A tryptophan on one of the target's helices is the landmark of this site, which stretches from there past a phenylalanine to a tyrosine-bearing loop and neighbouring strands. The target is an ABC transporter substrate-binding protein from Betaproteobacteria, or possibly one domain of it. The binder was a 63-residue miniprotein that met it with two helices.

Target sequence: HNIGQLIGKSAQADKLASKWQADMKQQPSSGKRYLFSYDGRIVSGKNTAADEIIRRAGGINAAAAIDGLKPMTREAWIAAKPDIIIIADHNTAMIGNVKTFAARPEIAGSPAAKNGKIYLWKANDIFRYGLDTPQVIQRLHGLAK

Starting binder: SEEEEIEILKEYLRIYELMLNEIEEYIKYLEEDGNEDYIKFWQRQEKRINIRISLIKELLEEQ

Predicted structure:
Amino acid sequence: HNIGQLIGKSAQADKLASKWQADMKQQPSSGKRYLFSYDGRIVSGKNTAADEIIRRAGGINAAAAIDGLKPMTREAWIAAKPDIIIIADHNTAMIGNVKTFAARPEIAGSPAAKNGKIYLWKANDIFRYGLDTPQVIQRLHGLAK
Amino acid sequence: SEEEEIEILKEYLRIYELMLNEIEEYIKYLEEDGNEDYIKFWQRQEKRINIRISLIKELLEEQ
């Protein structure tokens, strides 16, 4: 019942709670390195929500050497070797587009750029105010496949 | 069950508090850059998250 209040849903709260718990479960390890950035410059290191979500999705946070939100140097981007890059950009002004971002010298050599796994997600899709956390976990896990 | 609901609420609270801290830090970076439209957008998200945190705390208190 309390979950129904939080998510604004009606009498199906018990069914939603069960699905929520199933989708929040730790996913099998994929060994894939994820890097989340708010804008292509500021990255989510350890002790962030993205860090928790990446680990639950079975991934490795490529920015785990950083604590919190910080810019990364060109050398750090190269060393991170991300397999999957997610950028939360509510407009394209910071990066232009995915193609332009992928061509940056520090990005172009990454596995993510080589395999076409750079995704521009709208902030609302990621930060649906935490309510969509299970869906984000499942979506990230699916990207490793 | 009520125990499952409490655990869900605690998980939401933990995630929301991480998100709030991150958004506050990101706004500081935006302020250094003078990105007013981005600042306004993220301040709206900050406000929405604070409302949800307050609701979760009320629900946990009722337990």

All structures here were computed, and every verdict on binding came from a prediction about the interface, not a measurement. Each round made swaps in the binder and compared the result with the working design, the best so far, which was initially the starting binder.

## Round 1: Glu22Gln + Tyr29His

Both positions lay on the binder's first helix. Glu22 hydrogen-bonded to the target's Tyr38 and Ala49 backbone, while Tyr29 covered target Ile42, Leu69 and Pro71.

The pair was predicted to be damaging. Gln22 kept those hydrogen bonds and added one to the Ala50 backbone, but His29 lost its packing against Leu69 and Pro71. Either the missing charge or the smaller ring could have been responsible.

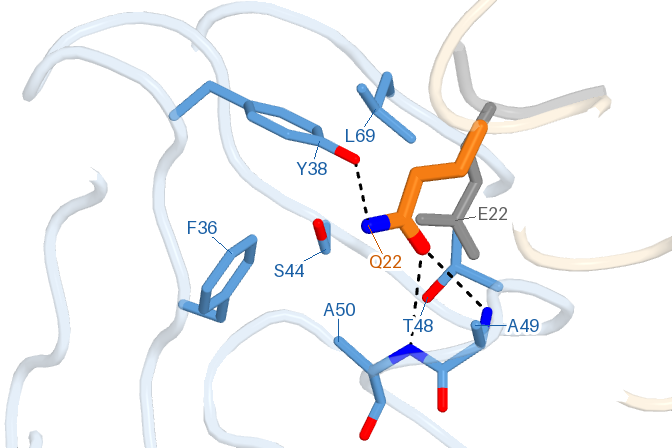
Glu22Gln near target Tyr38, Ala49 and Ala50, with the old side chain gray, the new one orange and target residues blue. Each close-up shows one of several predicted models, with close polar atoms joined by dashes; only those that persist from model to model count as bonds in the text.

## Round 2: Glu4Tyr + Tyr16Ser

Near the start of the first helix, Glu4 rested against target Gln21. Further along, Tyr16 lay on target Gly130 and hydrogen-bonded to the Leu131 backbone.

These swaps were predicted to be tolerated, without improving on the working design. Tyr4 only grazed Gln21, and Ser16 had no lasting contact, suggesting that Tyr16 was dispensable in this setting.

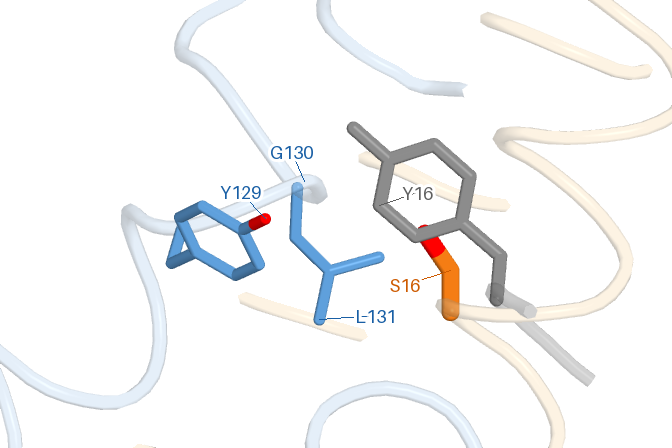
Tyr16Ser beside target Tyr129, Gly130 and Leu131.

## Round 3: Glu22Tyr + Phe41His

Glu22 sat among the target's Tyr38, Thr48, Ala49 and Leu69. Phe41, on the binder's second helix, leaned on target His90 and Ala123.

The prediction was severely damaging, and the binder could not be placed reliably. A ring may have been too bulky for the niche around position 22, though the more polar His41 could also have contributed.

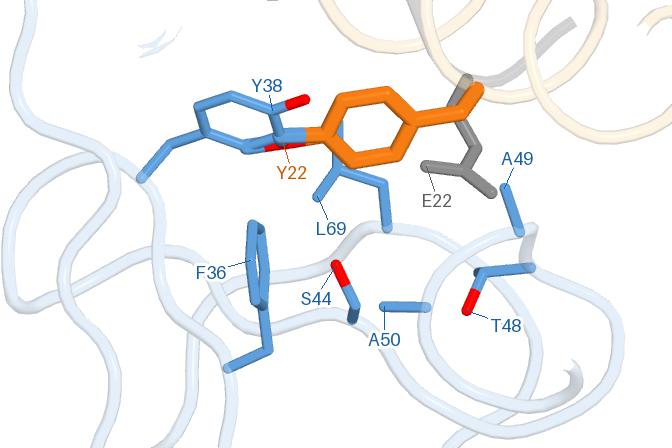
Glu22Tyr among target Tyr38, Thr48, Ala49 and Leu69.

## Round 4: Glu11Leu + Asn35Asp

Glu11, on the first helix, touched target Trp20 and formed a salt bridge with target Arg56. Asn35, in the binder's loop, had no regular partner.

Predicted binding was essentially unchanged, so the pair counted as tolerated. Leu11 settled against the target's Met24, Glu52 and Arg56, while Asp35 stayed clear of the interface. Nonpolar contact may have made up for the lost salt bridge.

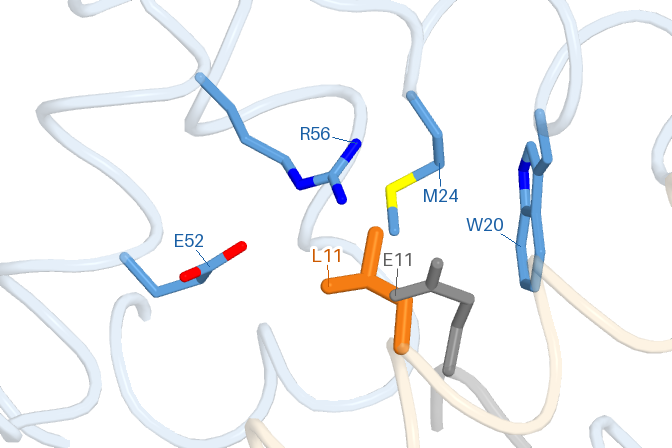
Glu11Leu with target Trp20, Met24, Glu52 and Arg56.

## Round 5: Leu18Thr + Glu22Val

One helical turn apart, these residues both met target Ala49, Leu18 through packing and Glu22 through a hydrogen bond to its backbone.

Together the swaps were predicted to be highly damaging, leaving no trustworthy model of the complex. Valine's side chain cannot accept a hydrogen bond, and both newcomers are beta-branched, which helices tend to disfavor. Either effect might have mattered.

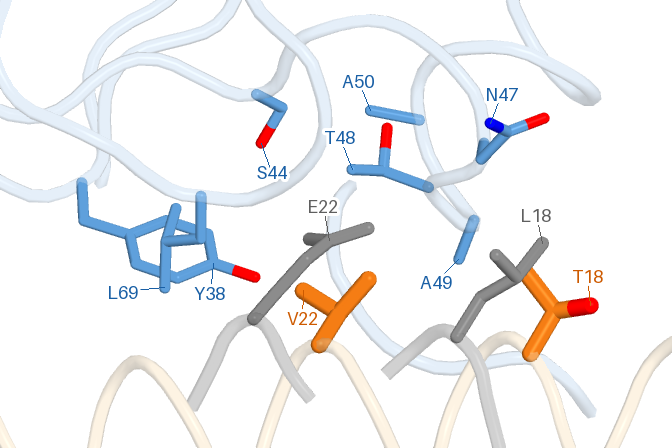
Glu22Val and Leu18Thr near target Thr48, Ala49 and Leu69.

## Round 6: Glu22Tyr + Trp42Phe

Glu22 bridged the target's Tyr38 and Ala49 backbone. Trp42, on the second helix, pressed against target Tyr38, Ala123 and Phe127.

This combination was also predicted to be severely damaging, and its placement was uncertain. Tyr22 had now fared badly with two different partners, making it the likelier cause.

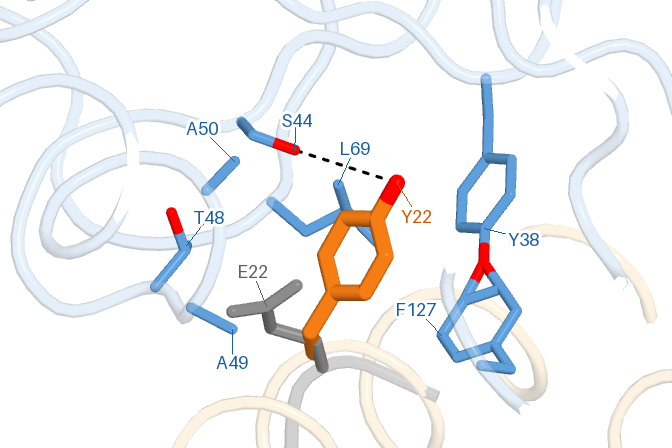
Glu22Tyr near target Tyr38, Ala49 and Phe127.

## Round 7: Glu4Phe + Tyr29Gln

Glu4 touched target Gln21. Tyr29 spread over target Ile42, Leu69 and Pro71 and hydrogen-bonded to the Leu69 backbone.

The swaps came out as damaging in the prediction. Phe4 still met Gln21, but Gln29 merely brushed Ile42. Since a ring at position 4 had been tolerated in round 2, the probable cost was uncovering the hydrophobic strand residues beneath Tyr29.

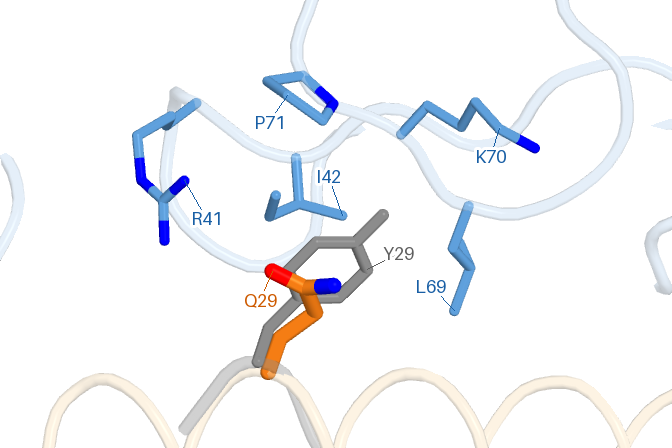
Tyr29Gln over target Ile42, Leu69 and Pro71.

## Round 8: Ile8Gln + Tyr26Val

On the first helix, Ile8 nestled among the target's Ile3, Ala17, Trp20 and Gln21. Tyr26 lay against target Tyr38, Asp39 and Ile42, hydrogen-bonding to Asp39.

The change was predicted to be damaging. Gln8 retained only Trp20 and Gln21, and Val26 only Tyr38. The binder also shifted, drawing its Tyr29 away from target Leu69. Both swaps gave up nonpolar contact, so the loss could have come from either.

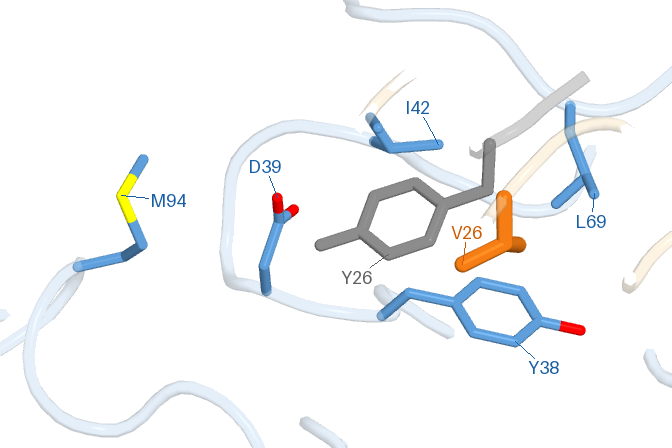
Tyr26Val beside target Tyr38, Asp39 and Ile42.

## Round 9: Ile23Leu + Glu25Asn

Midway along the first helix, Ile23 was only just within reach of target Tyr38, and Glu25 rested on target Leu69.

The pair was predicted to be tolerated, with no gain worth carrying forward. Leu23 made fuller contact with the target's Tyr38 and Phe127, while Asn25 nearly lost Leu69. These changes may have offset each other, or both may have mattered little.

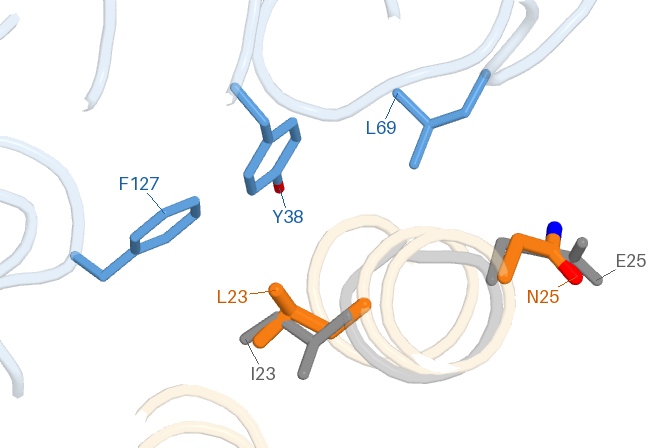
Ile23Leu and Glu25Asn with target Tyr38, Leu69 and Phe127.

## Round 10: Glu11Leu + Tyr12Leu

Glu11 paired with target Arg56 and touched Trp20. Its neighbour Tyr12 hydrogen-bonded to the same tryptophan and also contacted target Leu6, Gly130 and Leu131.

Two leucines were predicted to be tolerated, and the working design stayed as it was. Leu11 met the target's Trp20 and Met24, and Leu12 kept Trp20, Gly130 and Leu131. Hydrophobic packing apparently could stand in for the polar bonds here.

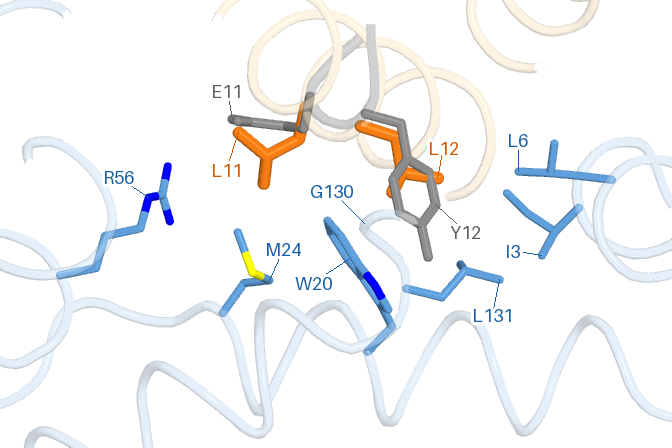
Tyr12Leu and Glu11Leu around target Trp20, Met24, Arg56 and Leu131.

## Round 11: Ile8His + Trp42Phe

Ile8 sat against the target's Ile3, Ala17, Trp20 and Gln21, and Trp42 against its Tyr38, Ala123 and Phe127.

The prediction was neutral, although the binder moved. His8 touched only Gln21, whereas Phe42 kept the tryptophan's partners and added target His90. A smaller aromatic ring seemed sufficient at position 42. In hindsight, this pointed toward Tyr22 as the problem in round 6 and, less firmly, Val26 in round 8.

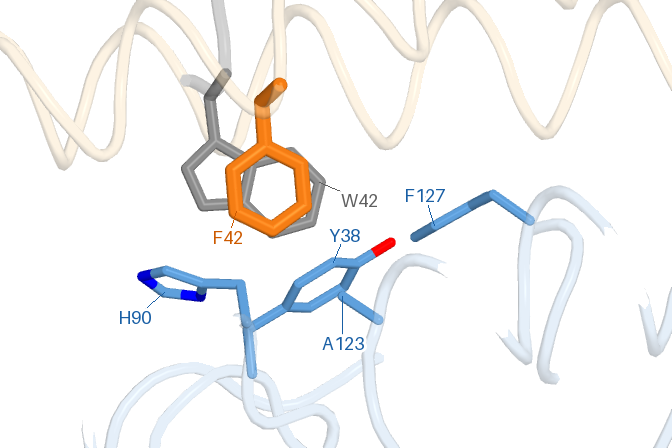
Trp42Phe against target Tyr38, His90, Ala123 and Phe127.

## Round 12: Glu4His + Glu22Phe

Glu4 contacted target Gln21, while Glu22 made its hydrogen bonds to the target's Tyr38 and Ala49 backbone.

A large loss was predicted, with no dependable binding mode for this damaging pair. Position 4 had already accepted tyrosine, so suspicion fell on Phe22, a bulky side chain unable to make those bonds.

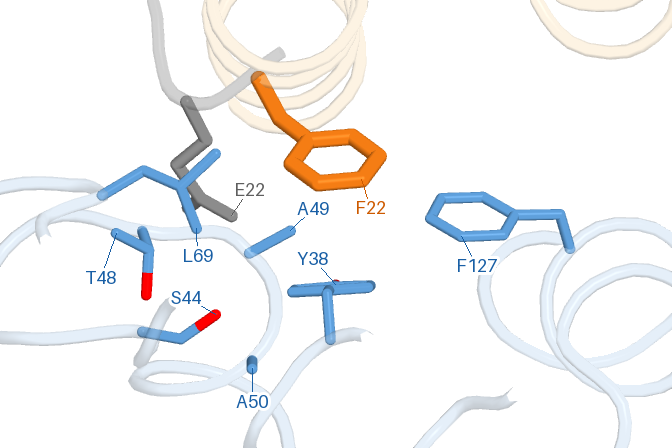
Glu22Phe among target Tyr38, Thr48, Ala49 and Leu69.

## Round 13: Ile8Val + Glu22Tyr

The first swap trimmed the side chain facing target Ala17 and Trp20. The second replaced the acid lying between target Tyr38 and Ala49.

The result was predicted to be severely damaging, again without a reliable placement. Valine was a modest change at a position that had accepted histidine, so the ring at position 22 remained the best explanation.

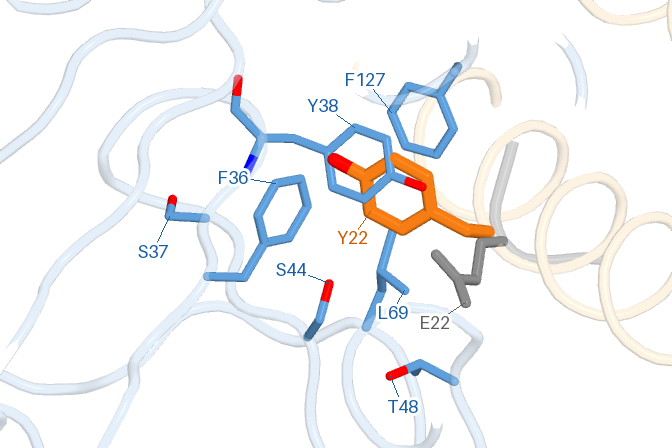
Glu22Tyr, laid onto the earlier design's pose, near target Tyr38, Thr48 and Leu69.

## Round 14: Glu11Asp + Tyr12Met

Glu11 held the salt bridge to target Arg56, and Tyr12 lay among target Leu6, Trp20, Gly130 and Leu131, hydrogen-bonded to the tryptophan.

This pair was predicted to be advantageous and became the working design. Asp11 kept the salt bridge and took over hydrogen bonding to Trp20, while Met12 fitted against target Leu16 and Trp20. The shorter acid and flexible methionine may have suited the space around the tryptophan better, but neither was tested alone.

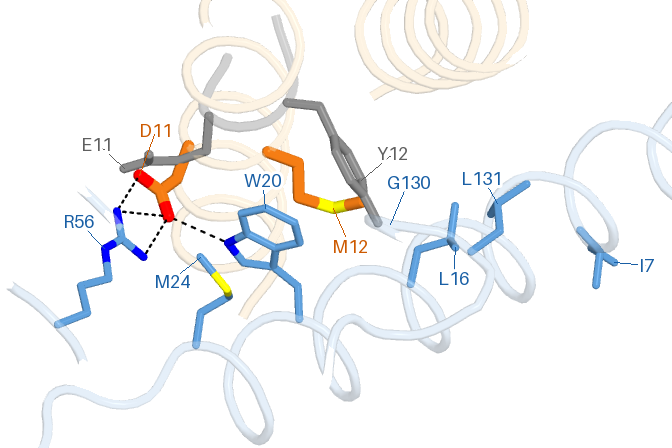
Tyr12Met and Glu11Asp with target Leu16, Trp20 and Arg56.

## Round 15: Tyr16Asn + Trp42Met

In the new working design, Tyr16 lay along target Tyr129 and Gly130 and hydrogen-bonded to the Tyr129 backbone. Trp42 still met target Tyr38, Ala123 and Phe127.

Removing both rings was predicted to be damaging. Asn16 scarcely reached Gly130, and Met42 lost Ala123. Serine had been tolerated at position 16, which suggested that position 42 needed a ring, although Tyr16 may have mattered more in this newer design.

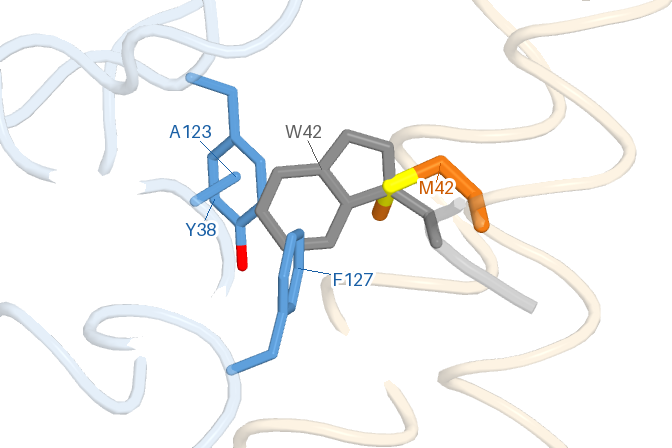
Trp42Met beside target Tyr38, Ala123 and Phe127.

## Round 16: Glu22Arg + Tyr29Arg

Glu22 was hydrogen-bonded to the target's Tyr38 and Ala49 backbone. Tyr29 covered target Ile42 and Pro71 and bonded to the Leu69 backbone.

The two arginines were predicted to be highly damaging. Arg22 abandoned its hydrogen bonds for a salt bridge with target Asp67, and Arg29 kept only Ile42. Target Ala49 lies at the start of a helix, where backbone NH groups favor a negative partner, so reversing the charge was plausibly costly.

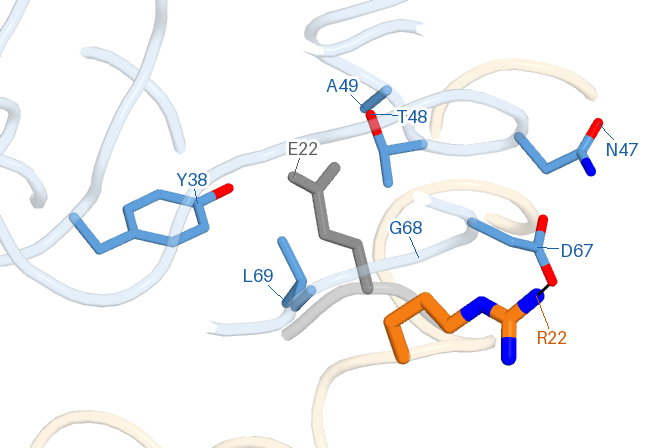
Glu22Arg near target Ala49, Asp67, Gly68 and Leu69.

## Round 17: Glu4Arg + Glu22Asp

Glu4 by now had no persistent target contact. Glu22 touched target Thr48 and Leu69 and hydrogen-bonded to Tyr38 and the Ala49 backbone.

The swaps were predicted to be advantageous, and both entered the working design. Arg4 hydrogen-bonded to the backbone of target Asp14 and lay against Ala17 and Gln21. Asp22 gave up Tyr38 but kept the Ala49 bond, consistent with a compact acid suiting that helix start.

The binder also shifted, bringing its Glu5 and Leu9 onto target Ile7 and its Glu7 to target Gln21. The gain could not be assigned to either swap alone.

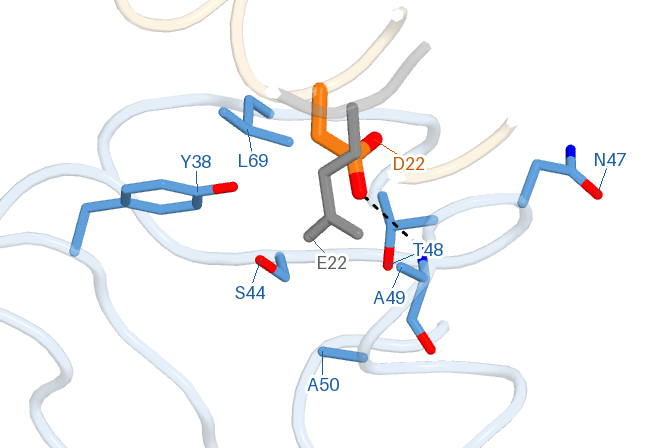
Glu22Asp with target Tyr38, Thr48, Ala49 and Leu69.

## Round 18: Glu7Ala + Tyr26Arg

The binder's Glu7 hydrogen-bonded to target Gln21. Tyr26 bonded to target Asp39 and also contacted Tyr38, Ile42 and Leu69.

This pair was predicted to be damaging. Ala7 had no steady partner, and Arg26 formed a salt bridge with Asp39 but lost Ile42 and Leu69. The binder moved, and its Arg4 let go of target Asp14 and Gln21. The new charge pair apparently could not repay these losses.

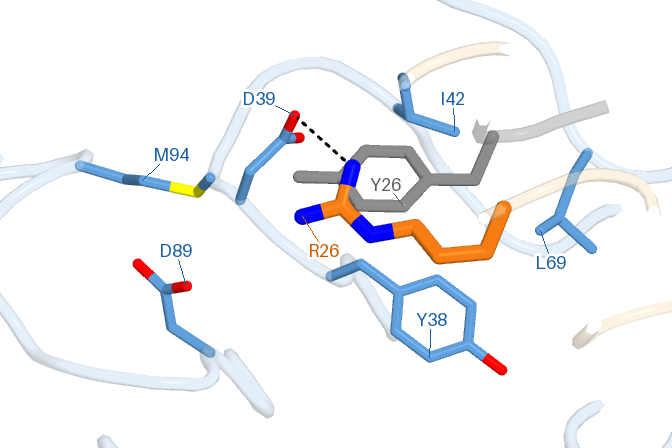
Tyr26Arg beside target Tyr38, Asp39, Ile42 and Leu69.

## Round 19: Tyr38Leu + Trp42Phe

On the second helix, the binder's own Tyr38 hydrogen-bonded to target Asn91. Trp42 rested on the target's Tyr38, Ala123 and Phe127.

The swaps were predicted to be tolerated and, offering no clear gain, were not kept. Leu38 lay against target His90 and Asn91, and Phe42 against target Tyr38, His90 and Phe127. Packing seemed to suffice without the bond to Asn91.

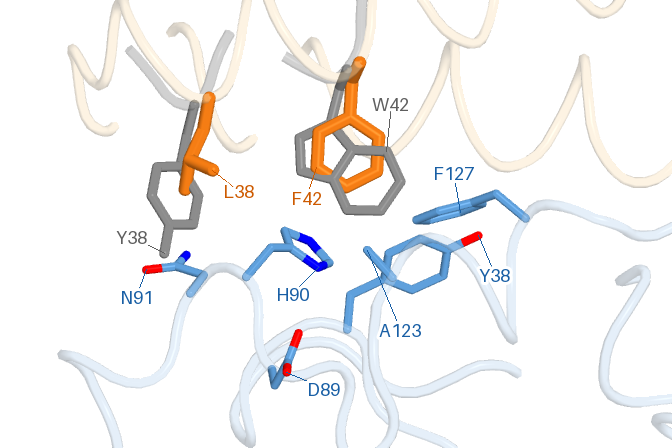
Trp42Phe and Tyr38Leu near target Tyr38, His90, Asn91 and Phe127.

## What this target wants

The best design came from round 17 and carried Glu4Arg + Glu11Asp + Tyr12Met + Glu22Asp. Its predicted binding was far better than that of the starting binder, and its interface was modelled with confidence.

Final binder: SEEREIEILKDMLRIYELMLNDIEEYIKYLEEDGNEDYIKFWQRQEKRINIRISLIKELLEEQ

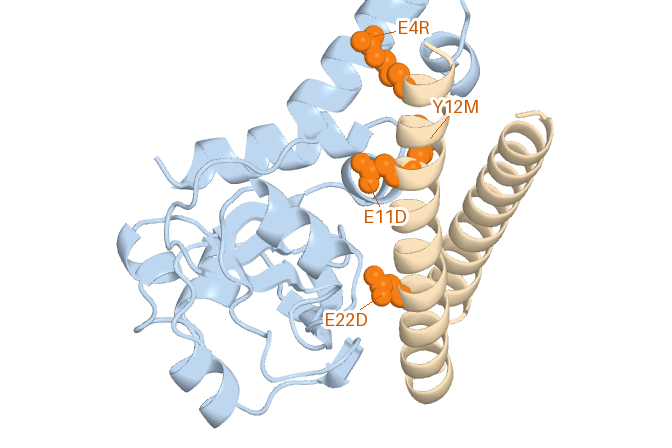
The final complex, with the target pale blue, the binder pale orange and the side chains that differ from the start shown as orange spheres.

Because swaps came in pairs, preferences at single positions were inferences. Above all, the predictions favored an acid at binder position 22, facing the backbone of target Ala49, with aspartate in the best design. Every variant with an aromatic ring, valine or arginine there was predicted to be severely damaging, and the one with glutamine also lost ground.

Nearby, the predictions favored tyrosines at binder positions 26 and 29, combining hydrogen bonds with coverage of target Ile42, Leu69 and Pro71. Designs with smaller or charged replacements fared worse, even when they gained a salt bridge. Position 42 appeared to need an aromatic ring against target Tyr38 and Phe127, either tryptophan or phenylalanine.

Around target Trp20, the favored arrangement was a short acid at binder position 11, paired with target Arg56, and a flexible hydrophobic residue at 12. It was accompanied by Arg4 and Glu7 reaching toward target Gln21, while binder positions 8, 16, 25 and 38 each accepted a substitution. The main things the predictions advised against were bulk or loss of negative charge at position 22, and loss of the rings at 26, 29 and 42.